Mutating a minibinder against a Chitinophaga universal stress protein

The surface this binder covers is made of two helical patches and the strands beside them, on a nucleotide-binding universal stress protein (UspA family) from Chitinophaga. The binder is a helical protein of 92 residues. All structures and binding effects here are computed, and none has been measured.

Target: MKNILIPTDFSIRSLSYVHSIVAQHPYEPVNIIFMHALEMPDSLFDLITYTRNSRHTELITADFRDGCEIIRNKYSSAINQLKVEFFHGNTRAAFRNFLQAQNIDLIIQPADHGYNPPSKRSYDPEKLISKCKYPVMKIQLLRSKPMAAKSTISALLLATE

Starting binder: YSEEFKKMTLDEKLNFLGERVLSELDTDDEDAALEALRELLSFIKENAKNEEEFELFKNVLYFIANRADEKKKPRAYSLVREGIKELREMSQ

The two are predicted to dock like this:
């Protein structure tokens, strides 16, 4: 069972990569790990303080959380586990350590440059992903249509291409 | 450990032990770094009780692994990686 890493800014758009992943793994379930990258604090004291005082789940928007549930229900046979992990660091060594600890088999590299950081320490891990020695799959999302529908979550997640 | 150490909170103890490892990684004495790291890992193993502490300890070990690689300390780096694997297994 493969562990597949998807970088996320907690936007609904970042959930849309799952459609392609499921389509490419038809014969067994996958585990999905959404990763949010945060700059490494300057000192160990700051890291400990930040970890204790930061509620990492507060960066996870209600819309993203709802979208994850919709994805779990839609792909209940294809996705074994779906979780969010935070990566604290900005070096290749730190990223390699994170990938090893999470037993990552495949990393998704978004090709559409749509990262919108939700916090000051949030950053797009594109360069780390492009330079790592892990298998990488580039995915470009198809152009999403503006929907007159009631919710962007519903519109994006109901698209099946 | 000193009487001051015994009075420290969990987070203060973690910072104290972690800073000792970092200090030793800045020297040419990798054996001293390994000794400090084994003390830190023993502390983490003894105190890892819930998901919040597993997250904290995991982050500290990632920080130290990054420094060990940066300082070109391959034995210390390998030992921290083993500690991270152990911590992950404990959290399951």
């Amino acid at each position: 069972m493969k562990n597949i890493l998807i970088p996320t800014d907690f936007s609904i758009r970042s959930l849309s990569y799952v459609h392609s992943i499921v389509a490419q793994h038809p014969y067994e379930p996958v585990n999905i790990i959404f990763m949010h990258a945060l700059e490494m604090p300057d000192s160990l004291f700051d890291l400990i303080t930040y970890t204790r005082n930061s509620r990492h789940t507060e960066l996870i928007t209600a819309d993203f959380r709802d979208g994850c549930e919709i994805i779990r229900n839609k792909y209940s046979s294809a996705i074994n586990q779906l979780k969010v992990e935070f990566f604290h660091g900005n070096t290749r060594a730190a990223f390699r350590n994170f990938l090893q600890a999470q037993n990552i088999d495949l990393i998704i590299q978004p090709a559409d440059h749509g990262y919108n950081p939700p916090s000051k320490r949030s950053y797009d891990p594109e360069k780390l992903i492009s330079k790592c020695k892990y298998p990488v799959m580039k995915i470009q999302l198809l152009r999403s249509k503006p929907m007159a529908a009631k919710s962007t979550i519903s519109a994006l997640l109901l698209a099946t291409e | 450990y000193s009487e001051e150490f015994k009075k420290m909170t969990l987070d203060e103890k973690l910072n104290f032990l972690g800073e000792r490892v970092l200090s030793e990684l800045d020297t040419d004495d990798e054996d001293a770094a390994l000794e400090a790291l084994r003390e830190l890992l023993s502390f983490i193993k003894e105190n890892a009780k819930n998901e919040e502490e597993f997250e904290l300890f995991k982050n500290v070990l990632y920080f130290i692994a990054n420094r060990a690689d940066e300082k070109k300390k391959p034995r210390a780096y390998s030992l921290v990686r083993e500690g991270i694997k152990e911590l992950r297994e404990m959290s399951q």

Binder helices 2 and 4 lie against a mostly hydrophobic target patch that includes L44, L47 and I48, while helices 4 and 5 reach the target helix running from A93 to Q102. Each mutant is made from the working design, meaning the best so far, and compared with it.

1. Here's what R88M does to this binder: it raises predicted affinity. The arginine on helix 5 packs on target A101 and hydrogen bonds to its backbone, whereas methionine only grazes target K83, A101 and Q102. The contacts don't explain the gain, though removing a positive charge near K83 may help. R88M enters the working design.

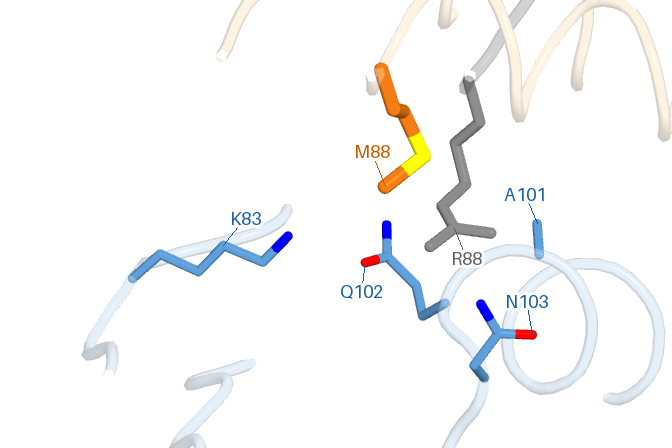
R88M near target K83, A101, Q102 and N103, with the old side chain gray, the new one orange and target residues blue. Dashes in these pictures mark polar contacts in a single prediction; the text follows the consensus of the predictions, so the two can differ.

2. Applied to the working design, N59Y is predicted to favor binding. The helix 4 asparagine packs on target L47 and H88 and hydrogen bonds to T51 and H88. Tyrosine gives up those bonds but packs against all these residues, plus target H56. Its broad ring probably fills the space better. N59Y is kept.

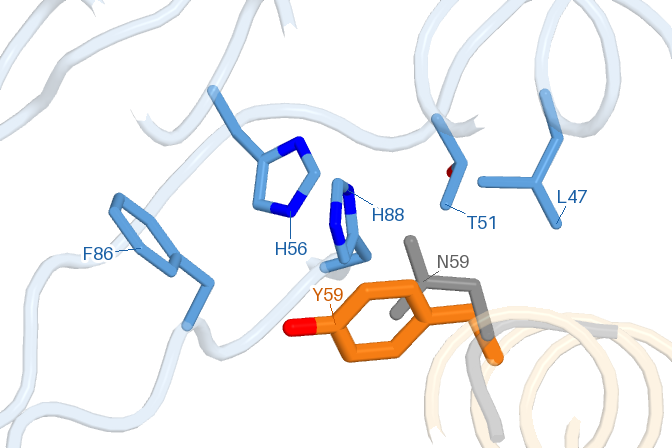
N59Y among target L47, T51, H56, F86 and H88.

3. In the modelled complex, the N66V mutant binds less favorably than the working design. Valine preserves this helix 4 position's packing on target A94 but cannot make asparagine's hydrogen bond to N97, a likely reason for the drop. Binder N15 also loses its bond to the target F45 backbone. N66 stays.

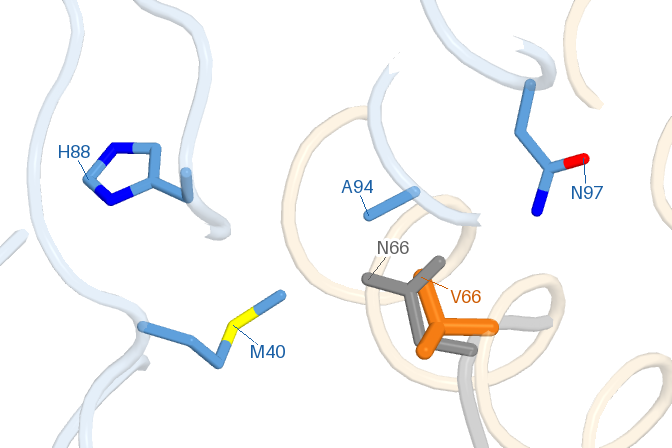
N66V with target M40, H88, A94 and N97.

4. L10M leaves predicted affinity about where it was. Leucine and methionine both just brush target R52 from helix 2, so there seems little to gain by trading one for the other. Neighboring binder D11 stops packing on R52, without evident cost. The mutation is not kept.

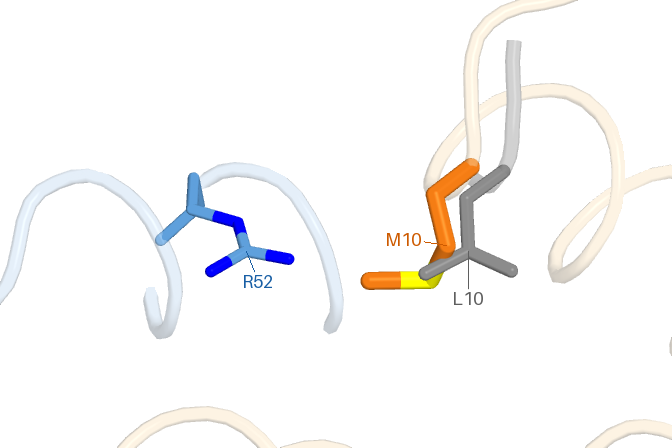
L10M beside target R52.

5. Applied to the working design, K58L is expected to disfavor binding. The helix 4 lysine forms a salt bridge with E85 on a target strand. Leucine, shorter and uncharged, finds no lasting contact, and binder N15, E55 and V60 also lose some packing. The missing charge pair is the simplest explanation, and K58 stays.

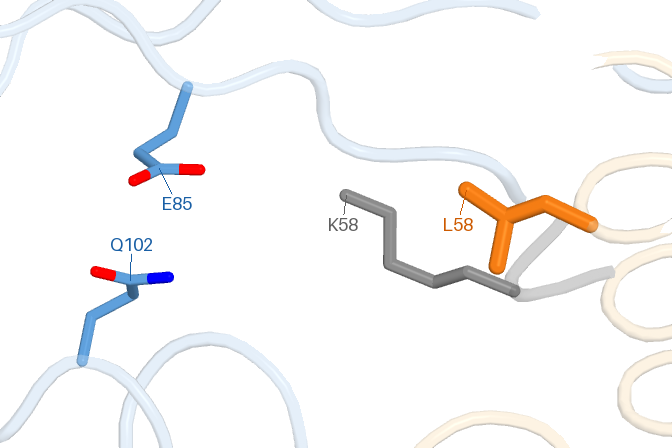
K58L with target E85 and Q102.

6. In simulation, the E55Q mutant binds about as favorably as the working design. The helix 4 glutamate packs on and hydrogen bonds to target H56, while glutamine only skims target E85. Either the H56 contact is worth little, or removing a negative charge near E85 offsets its loss. E55 is retained.

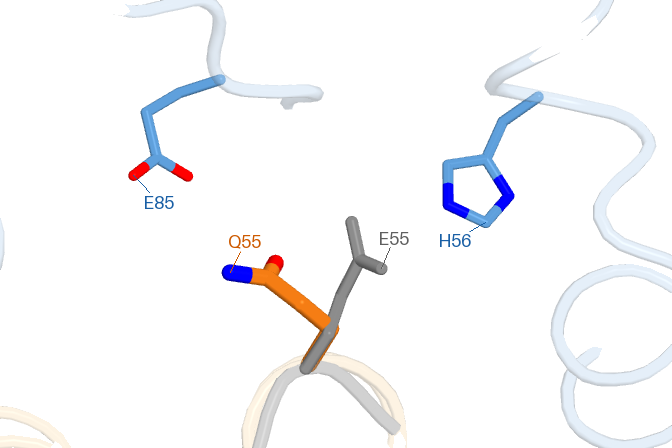
E55Q with target H56 and E85.

7. Here's what N66W does: it lowers predicted affinity. Tryptophan packs on target M40 but abandons both A94 and the hydrogen bond to N97, and binder M88 comes off target A101. Valine and tryptophan differ greatly in size yet both fare worse, which suggests that asparagine's small polar amide is what suits this spot. N66 stays.

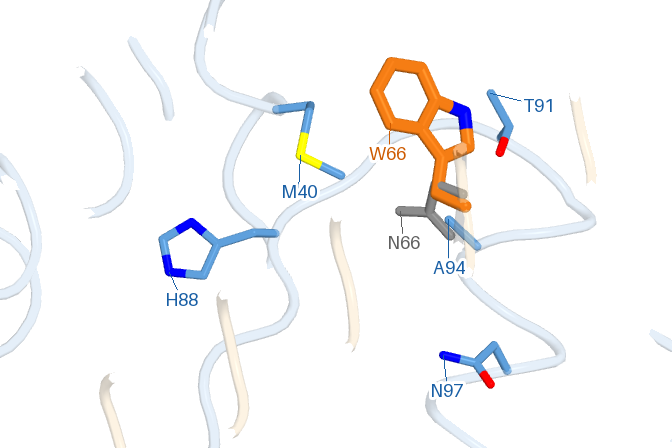
N66W among target M40, H88, T91, A94 and N97.

8. E53K is predicted to disfavor binding. The helix 4 glutamate only lightly touches target R52, and lysine makes no persistent contact. Even so, reversing a charge near that arginine could turn attraction into repulsion. Elsewhere, binder N15 loses its hold on target F45, and binder E55 loses its bond to H56 and sits close to the like-charged E85. The mutation is dropped.

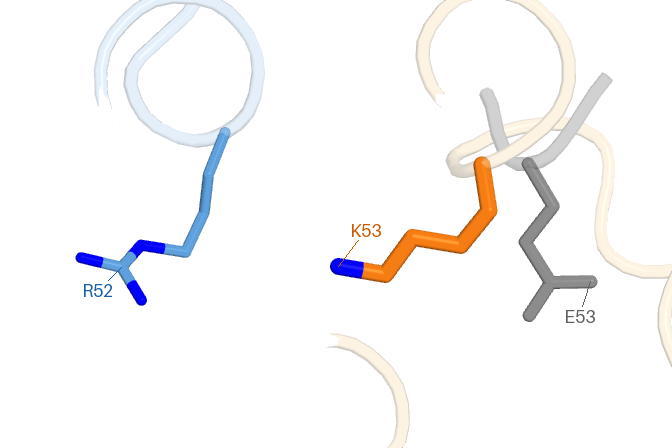
E53K near target R52.

9. In the modelled complex, the K58Y mutant binds far less favorably than the working design. Like leucine, tyrosine forfeits the salt bridge to target E85 and gains no stable contact in return. Binder Y62 also stops packing on target A101, so the bulky ring may disturb its neighbors, which could account for the larger penalty. K58 stays.

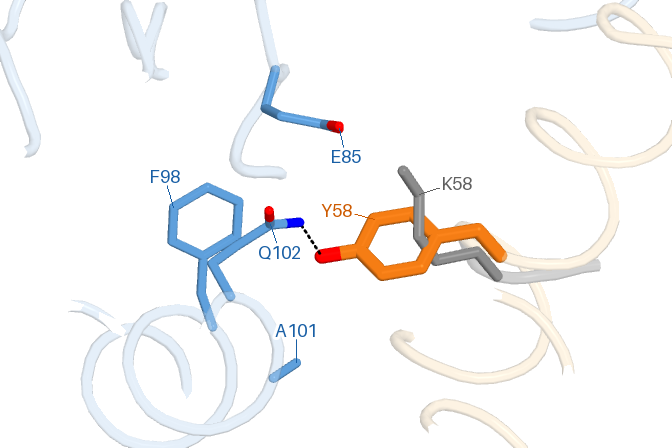
K58Y with target E85, F98, A101 and Q102.

10. R81E lowers the binder's predicted affinity. The helix 5 arginine packs on and hydrogen bonds to target Q100, while glutamate packs on N97 instead. Binder Y77 picks up contacts with target A93, but binder E55, Y62 and N66 all lose packing. A shorter, negatively charged side chain seems a poor fit here, and it is not kept.

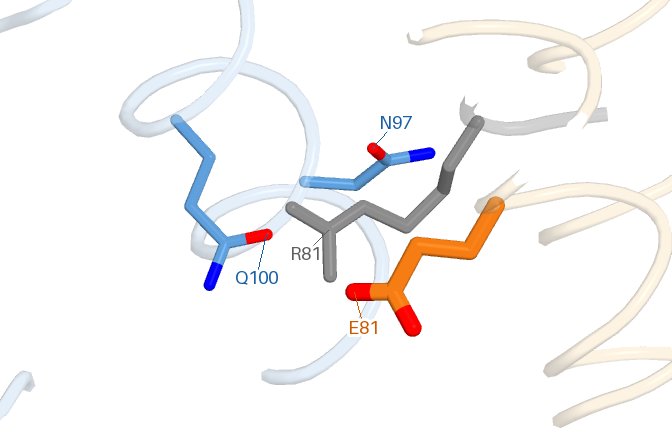
R81E with target N97 and Q100.

11. Applied to the working design, R81M is predicted to favor binding. Methionine also gives up the hydrogen bond to Q100, but it packs along target N97, Q100 and A101. Binder D69 gains a bond to N97, and binder K85 takes over from M88 in packing on A101. Set beside the glutamate result, this suggests that uncharged coverage of the target helix outweighs the hydrogen bond. R81M is carried forward.

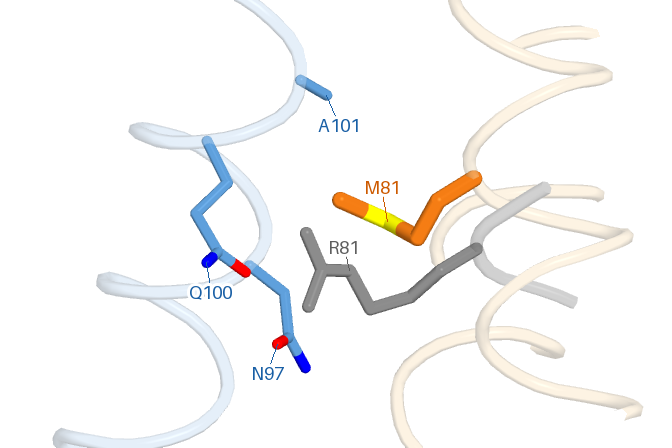
R81M against target N97, Q100 and A101.

12. In simulation, the L10F mutant binds about as well as the working design. Phenylalanine reaches target R52 no better than leucine does. Binder N15 regains its bond to the target F45 backbone, while binder E52 loses a salt bridge to target R52. Extra bulk apparently adds nothing at this edge, so L10 remains.

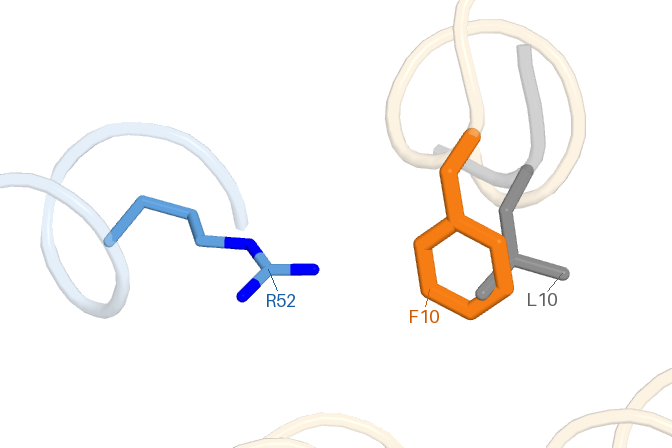
L10F beside target R52.

13. Here's what L10E does: it keeps predicted affinity roughly unchanged. Glutamate turns leucine's glancing contact into a salt bridge with target R52, and binder E53 forms one too. Binder D11 already pairs with that arginine in the starting design, so further acidic partners may be redundant. L10E is not adopted.

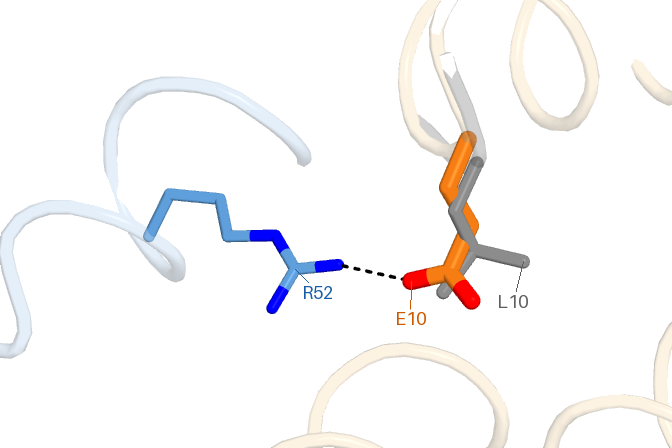
L10E beside target R52.

14. Applied to the working design, L22F is about binding-neutral in the predictions. The helix 2 leucine packs on target L44, whereas phenylalanine has no consistent contact, and binder E55 loses its bond to target H56. Binder V60 and F63 also cover L44, which may make this position's share dispensable. L22 is retained.

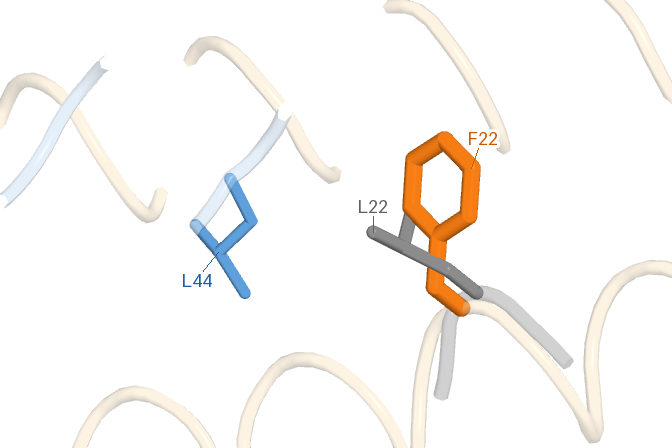
L22F near target L44.

15. In the modelled complex, the Y77R mutant binds more favorably than the working design. Arginine keeps the helix 5 tyrosine's hydrogen bonds to target N97 and Q100, but loses its packing on N97 and sits near the like-charged R96. Those changes alone don't explain a gain. It may come from a better seating of the binder, since its D69 now packs on target A93 and its M88 on A101. Y77R is kept.

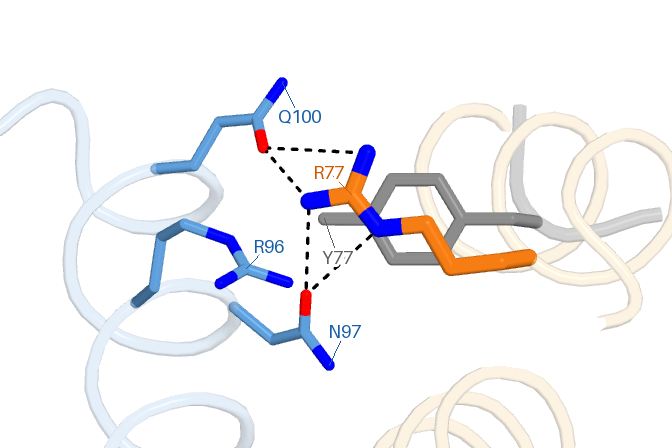
Y77R with target R96, N97 and Q100.

16. E19K leaves predicted affinity essentially unchanged. The helix 2 glutamate packs on target L44, and lysine only grazes it. Leucine offers no charge to pair with, which may be why this reversal matters so little. The working design keeps E19.

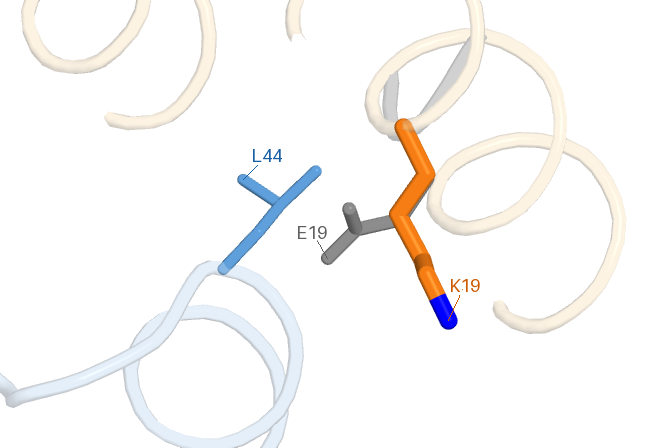
E19K near target L44.

17. Y62M is predicted to be roughly binding-neutral. The helix 4 tyrosine packs on target F98 and A101 and hydrogen bonds to Q102, while methionine packs on N97 and F98. Binder D69 loses its packing on target A93 and its salt bridge to R96, but binder R77 is no longer close to R96, so these changes may cancel. Y62 stays.

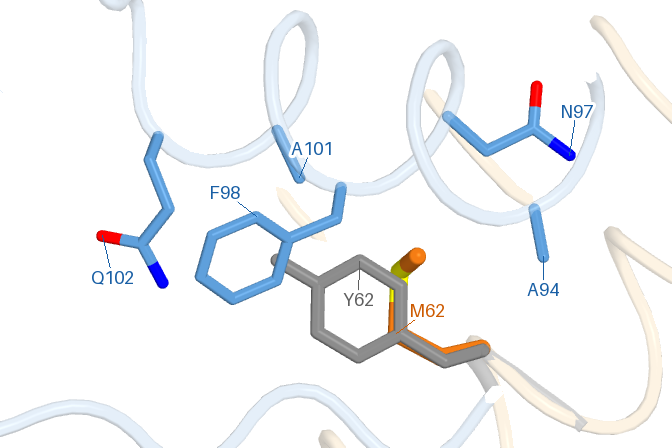
Y62M among target A94, N97, F98, A101 and Q102.

The best design combines R88M, N59Y, R81M and Y77R. It is predicted to bind far better than the starting binder, and its interface is modelled with confidence.

Final binder: YSEEFKKMTLDEKLNFLGERVLSELDTDDEDAALEALRELLSFIKENAKNEEEFELFKYVLYFIANRADEKKKPRARSLVMEGIKELMEMSQ

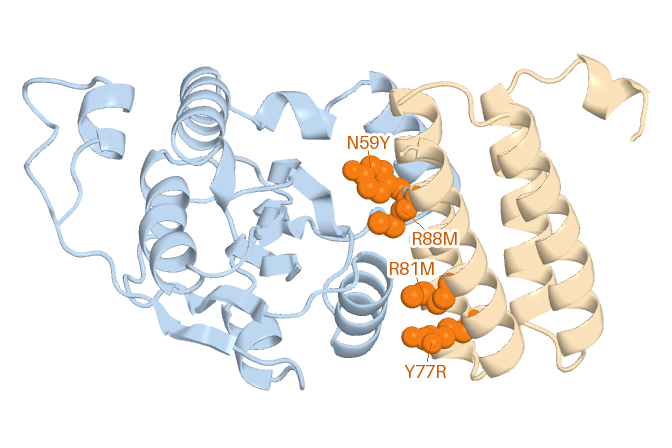
The final complex, with the target pale blue, the binder pale orange and side chains that differ from the start as orange spheres.

So what does this target want? The predictions favor hydrophobic cover over target L44, L47 and I48, supplied by binder L14, L56, V60 and F63, though those positions are not varied here. Next to them, an aromatic ring at binder 59 does better than asparagine, spanning target L47, T51, H56 and H88.

Along the target's A93 to Q102 helix, the models favor a mixture: methionine at binder 81 and 88, asparagine at 66 to hydrogen bond with N97, and arginine at 77 to reach N97 and Q100. Either tyrosine or methionine at 62 can cover target F98. Binder 58 does best as a lysine paired with target E85.

The predictions argue against hydrophobic replacements at binder 58 or 66, lysine at 53 and glutamate at 81. The changes tried at 10, 19, 22 and 55 make little computed difference, even when they add a salt bridge.